# A nanobody against a Salinibacter PAS domain-containing protein

The target is a PAS domain-containing protein from Salinibacter.

Target sequence: MSTQSVPVVFRPDRGSASETKESPHTPMLYLDRSGTIQRANESARRALEYGINDTLEPCFFSHVHGRNLHRVMRDLAHMVSHRTQRTRWLLRLRTGNGRWRWYRAMARNHLDRANARIRVQLRPL

Starting nanobody: QLQLVETGGGLVKPGGSLRLSCVVSGFNFITQFSAWVRQAPGKELEWVSYISGELGSIYYEDSVKGRFTISTDNAKNTLYLQMSSLKPEDTAVYYCARLIRPAGVPNKPKLHWGQGTQVTVSS

Here is the predicted structure of the unmutated complex.
Amino acid sequence: MSTQSVPVVFRPDRGSASETKESPHTPMLYLDRSGTIQRANESARRALEYGINDTLEPCFFSHVHGRNLHRVMRDLAHMVSHRTQRTRWLLRLRTGNGRWRWYRAMARNHLDRANARIRVQLRPL
Amino acid sequence: QLQLVETGGGLVKPGGSLRLSCVVSGFNFITQFSAWVRQAPGKELEWVSYISGELGSIYYEDSVKGRFTISTDNAKNTLYLQMSSLKPEDTAVYYCARLIRPAGVPNKPKLHWGQGTQVTVSS
Repeated sequence: MSTQSVPVVFRPDRGSASETKESPHTPMLYLDRSGTIQRANESARRALEYGINDTLEPCFFSHVHGRNLHRVMRDLAHMVSHRTQRTRWLLRLRTGNGRWRWYRAMARNHLDRANARIRVQLRPL
Repeated sequence: QLQLVETGGGLVKPGGSLRLSCVVSGFNFITQFSAWVRQAPGKELEWVSYISGELGSIYYEDSVKGRFTISTDNAKNTLYLQMSSLKPEDTAVYYCARLIRPAGVPNKPKLHWGQGTQVTVSS
């Protein structure tokens, strides 16, 4: 079978929030099974230091420092396989300004919901 | 210009073997991880295996453990997936995904995908 597209070509979804309400002050990312950021609320964009007109880098893994990457990949894979429901990370993330910054991150597995996402709450340190 | 090319797919009987290859063209790049991802028609994308980090930390999805082996040949910039004991449920398009940055440019790695190679396991 020949394919004419890569499965992760996308742009962030600007639609309404999922079934679960979010606090507008809580930085939140919504990832799909491939680790693509389908949505980021305004607080998350500010926490990642993206300007209002900046295009958010859609791949979550592109933000993750190489030293943290194995743990993030492993935990994501376990969430996609439905073996893990939540995890916490202490991560260095590359910001929209091009610098590295520390974050505490909490990932919650909502892939079994109608709007299937992995929700990542960020807290800059 | 960086490009990823997958090869090695095809039609094989249950119990058979295939080796997939993914070659990165170009030079002066640093790979932070390499993965095989598959998607069967009408199904969700599934992470099959990856290798990441300086020491090559490895992951396998449960359904392929013991049957599939991921490896790299750094001299040839090639990622492999050796598949054995293939089952009809392994039928899918297999994509190579690699997180890569050019050496000597700002540290801004990007995830690159190949076009995919079809694997069909059928009697």

All structures and outcomes here are predicted by a model, and none has been tested experimentally.

## CDR2 and the helical surface

The first candidate, Tyr50Gln in the nanobody's CDR2, is far less likely to bind, by the model, than the starting template. Tyr50 lies against target His70, Met73 and Arg74 and hydrogen-bonds to the Arg74 backbone. The variant has no reliable pose, but glutamine probably cannot replace the ring's broad surface.

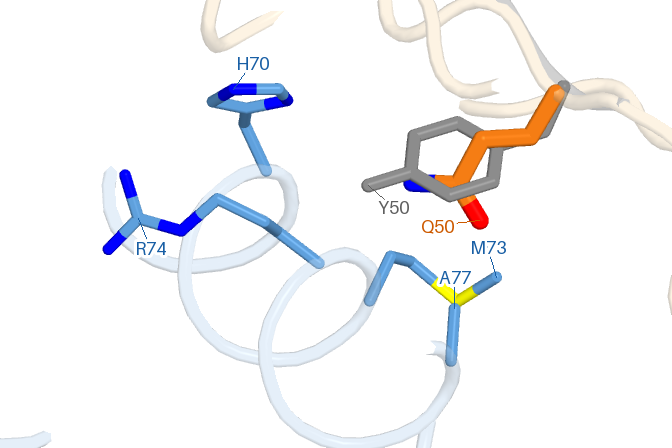
Tyr50Gln overlaid on the template's pose, with the old side chain gray, the new one orange, and target His70, Met73, Arg74 and Ala77 blue. Only one of the repeated predictions is pictured each time, with dashes for its possible hydrogen bonds; some don't hold up in repeat predictions, and the text doesn't count them.

Tyr59Asn, also in CDR2, brings a large predicted loss. Tyr59 covers target Ala77 and His78, which a short, polar asparagine would struggle to do. The model cannot place this variant with confidence.

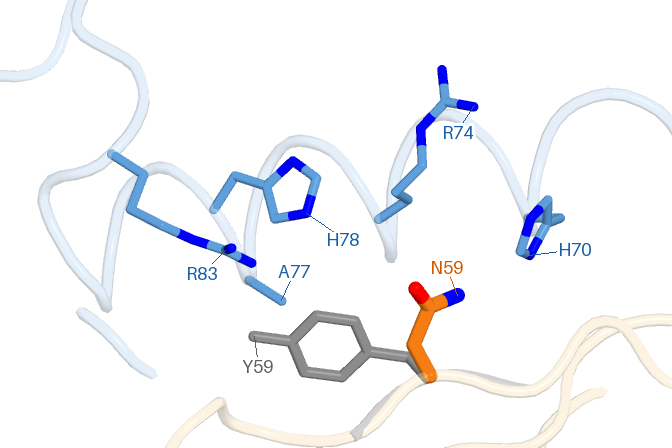
Tyr59Asn overlaid on the template's pose, near target Ala77 and His78.

## Contacts across CDR3 and CDR2

Leu111Thr in CDR3 reduces predicted binding. Leucine touches Cys59 in a target loop, a contact that may suit the shorter, more polar threonine less well, although the new pose is uncertain.

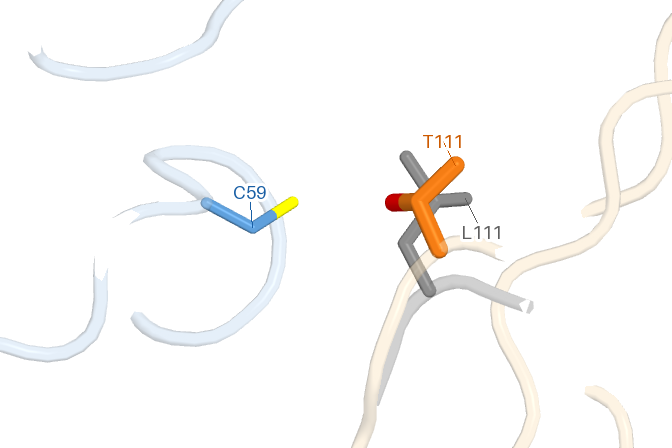
Leu111Thr beside target Cys59.

The Tyr59Leu candidate is a poorer predicted binder than the template. Its contacts are unresolved, but the penalty is milder than with asparagine, suggesting that hydrophobic bulk partly substitutes for the ring against target Ala77 and His78.

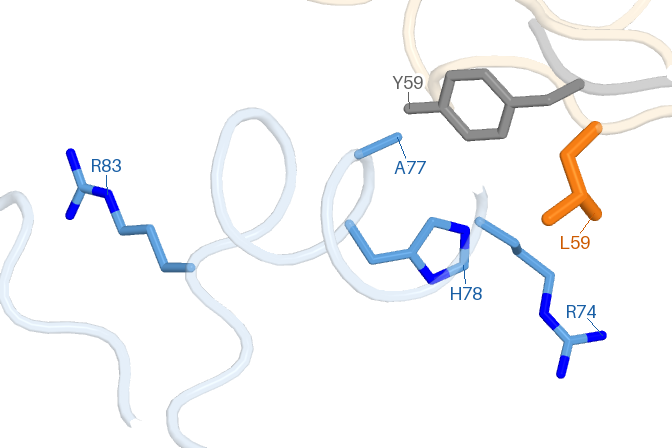
Tyr59Leu near target Arg74, Ala77, His78 and Arg83.

Lys108Gly in CDR3 improves predicted binding. Lysine rests against Arg94 on a target strand, bringing two positive side chains together. Glycine nearly gives up that contact, while the backbone of binder Pro106 gains a hydrogen bond to Arg94. Less repulsion or a more pliable loop could explain the gain. This candidate becomes the template.

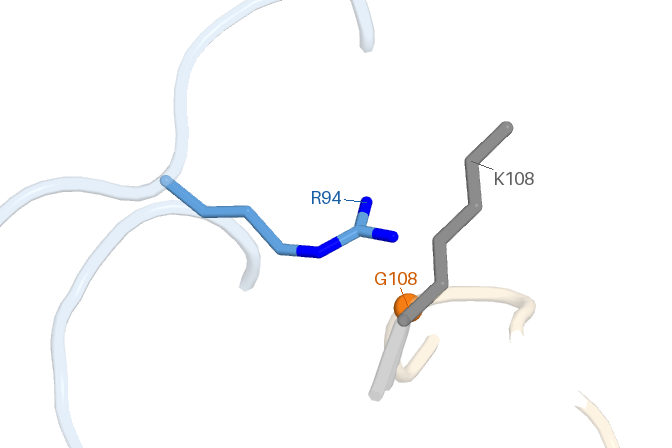
Lys108Gly beside target Arg94.

Tyr50Gln, now made alongside Gly108, again gives a large predicted loss and no dependable pose. In this template the tyrosine hydrogen-bonds to the backbones of target His70 and Arg74 and leans on His70 and Met73. The CDR3 change does not appear to make it dispensable.

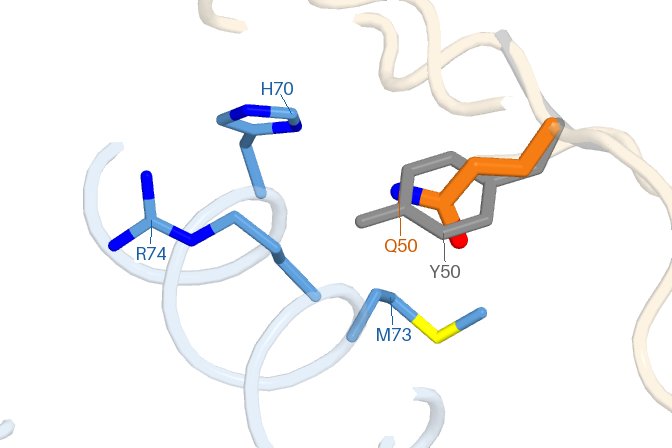
Tyr50Gln overlaid on the template's pose, with target His70, Met73 and Arg74.

## The surface from target Phe61 to His70

With Ser52Tyr in CDR2, the nanobody is more likely to bind, by the model. Serine only grazes target His70, whereas tyrosine reaches across Leu69 and His70 and hydrogen-bonds to the Gly66 backbone. That reach plausibly helps, though the framework also gains contacts: Leu45 with target Phe10 and Arg33, and Tyr95 with target Pro7. Tyr52 joins the template.

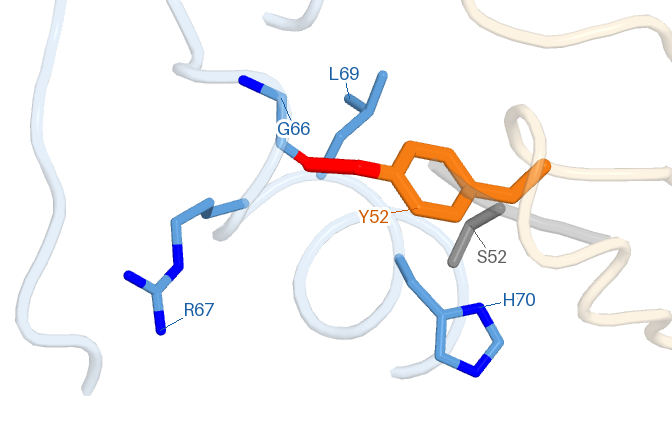
Ser52Tyr with target Gly66, Arg67, Leu69 and His70.

Leu99Tyr in CDR3 sharply reduces predicted binding. Leucine makes a nonpolar contact with target Phe61. No trustworthy pose emerges for tyrosine, whose larger, rigid ring may fit this spot poorly.

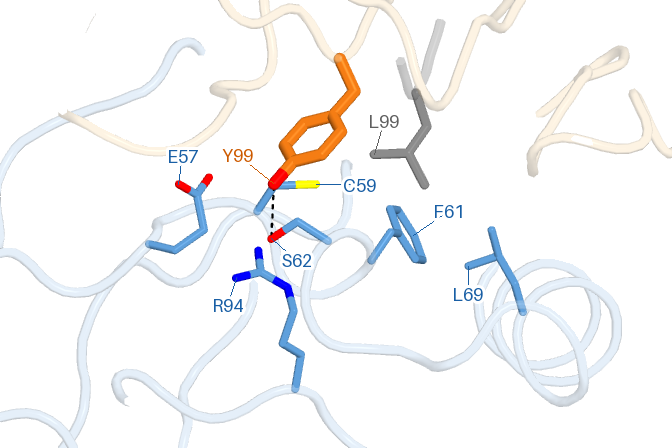
Leu99Tyr near target Phe61, Ser62 and Leu69.

Pairing Tyr52Phe with Ser57Thr in CDR2 makes a much poorer predicted binder. Phenylalanine still meets target Leu69 but loses His70 and, lacking a hydroxyl, the bond to Gly66. Thr57 presses on His70, which serine scarcely reached, while framework contacts with target Ser34 and Phe10 disappear. The missing hydrogen bond is a plausible cause, but neither mutation is tested alone.

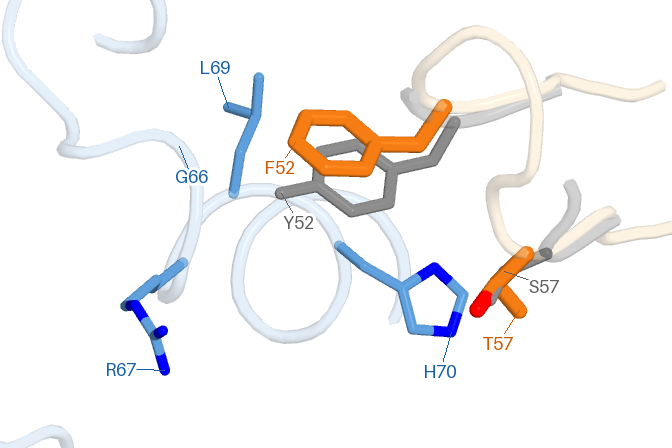
Tyr52Phe and Ser57Thr with target Gly66, Leu69 and His70.

Tyr52Gly together with Pro109Val in CDR3 produces a large predicted loss. Gly52 keeps no stable hold on the target, and Val109 lacks proline's backbone hydrogen bond to target Ser62. Binder Tyr50 gains contact with Arg74, but Phe33, Leu45 and Tyr95 part from target Phe61, Phe10 and Pro7, respectively. Either mutation, or both, could be responsible.

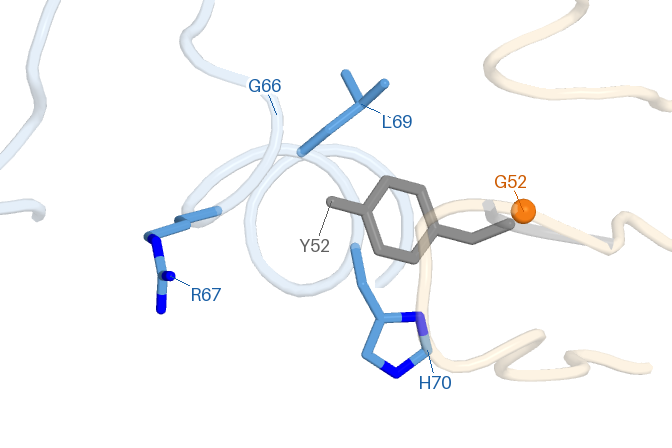
Tyr52Gly with target Gly66, Leu69 and His70.

Leu99His leaves the nanobody far less likely to bind, by the model, and its placement uncertain. A polar ring replaces the leucine beside target Phe61. As with tyrosine, shape or polarity may be at fault.

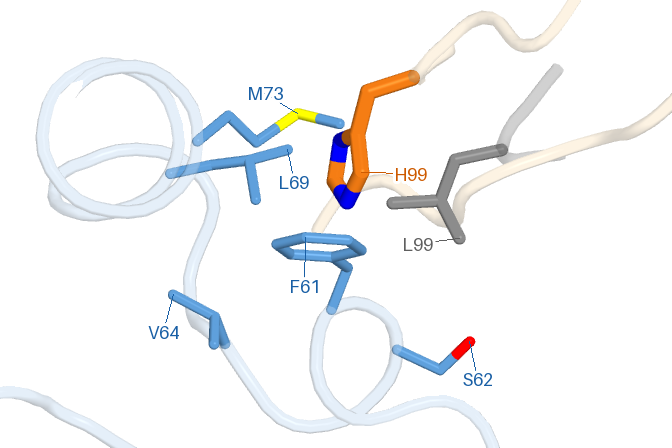
Leu99His near target Phe61, Ser62, Leu69 and Met73.

With Leu99Phe and Pro109Ser combined, predicted binding is greatly reduced. The template's residues contact target Phe61 and Ser62, respectively, but their replacements cannot be located reliably. Serine may loosen the loop, so the ring cannot take sole blame. Still, every ring tried at position 99 accompanies a large loss, hinting that leucine's shape matters.

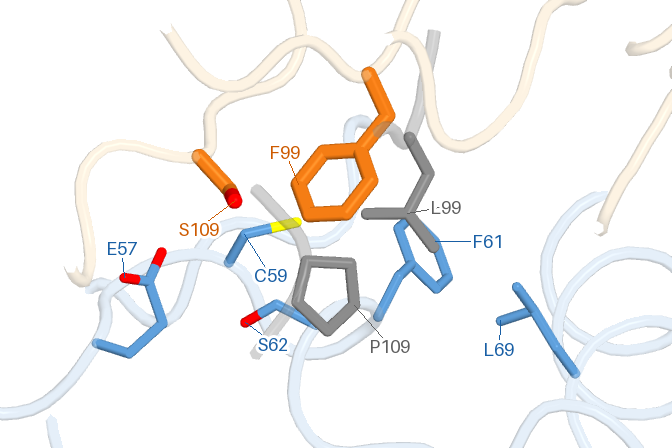
Leu99Phe and Pro109Ser near target Cys59, Phe61 and Ser62.

## Target Arg94, the helical surface and Cys59

Tyr52Gln combined with Pro106Asp in CDR3 yields a predicted gain. Glutamine keeps the hydrogen bond to target Gly66 without tyrosine's packing on Leu69 and His70. Asp106 retains the backbone bond to target Arg94 and adds a salt bridge to it. Binder Tyr50 gains a hydrogen bond to His70, while framework contacts with target Phe10 and Pro7 are lost. Charge pairing is an attractive explanation, though it is not isolated. Both mutations enter the template.

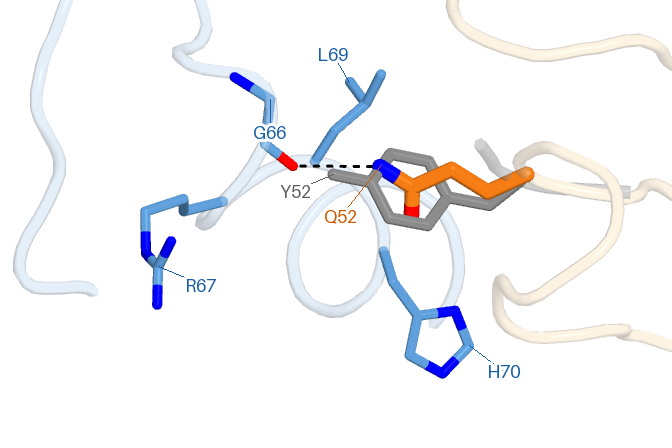
Tyr52Gln with target Gly66, Leu69 and His70.

The Tyr50Ser candidate is a far poorer predicted binder. Tyrosine's packing and hydrogen bonds across target His70, Met73 and Arg74 shrink to a glancing contact with His70, and the nanobody adopts a different pose. As with glutamine, removing the ring and its far-reaching hydroxyl seems to remove an anchor.

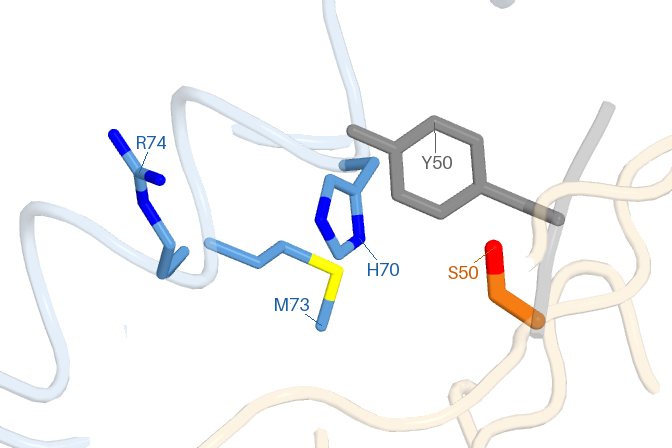
Tyr50Ser with target His70, Met73 and Arg74.

Gln32Trp in CDR1 plus Leu111Met in CDR3 causes a large predicted loss. In the template, Gln32 only brushes target Leu69 and Leu111 sits against Cys59. Tryptophan adds bulk and methionine flexibility, but without a credible pose the contacts cannot explain the result.

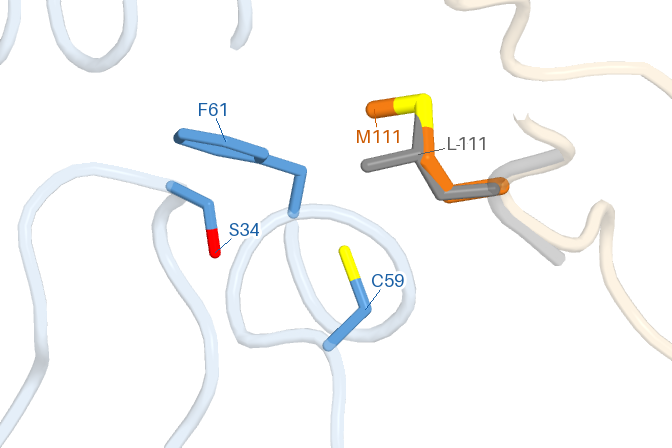
Leu111Met overlaid on the template's pose, near target Ser34, Cys59 and Phe61.

## The whole interface

The best design carries Ser52Gln, Pro106Asp and Lys108Gly. It is a far better predicted binder than the start, with a confidently modelled interface.

Final nanobody: QLQLVETGGGLVKPGGSLRLSCVVSGFNFITQFSAWVRQAPGKELEWVSYIQGELGSIYYEDSVKGRFTISTDNAKNTLYLQMSSLKPEDTAVYYCARLIRPAGVDNGPKLHWGQGTQVTVSS

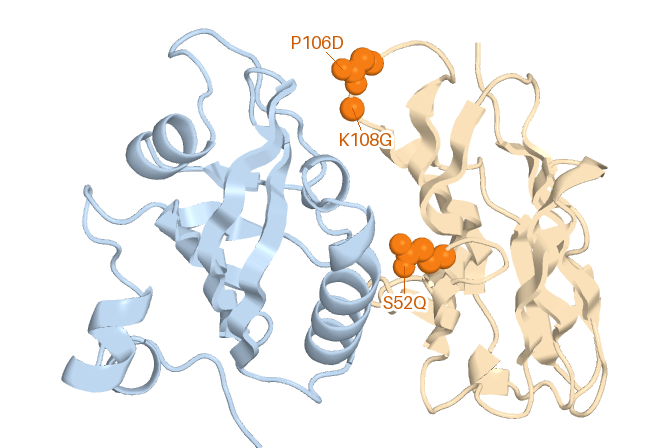
The final complex, with the target pale blue, the binder pale orange and side chains that differ from the start as orange spheres.

The predictions favor tyrosines at binder positions 50 and 59, covering the target's helical surface from His70 to His78, and leucines at 99 and 111, against target Phe61 and Cys59. Position 52 appears to want a side chain that can hydrogen-bond to the Gly66 backbone, as glutamine and tyrosine do. Near target Arg94, glycine is preferred to lysine at 108, and aspartate at 106 is favored in company with Gln52. Pro109, changed only in pairs, supplies a backbone bond to target Ser62.

Other contacts are present but never varied. Binder Phe33 and Trp47 cover target Phe61 and Met73, while binder Glu44, Asp62 and Lys110 form salt bridges with target Arg33, Arg83 and Glu57, respectively.

The predictions disfavor smaller, nonaromatic residues at 50 and 59, rings at 99 and threonine at 111. Overall, they favor a binder that preserves its aromatic and leucine contacts, reaches the target backbone with hydrogen bonds, and keeps positive charge away from Arg94.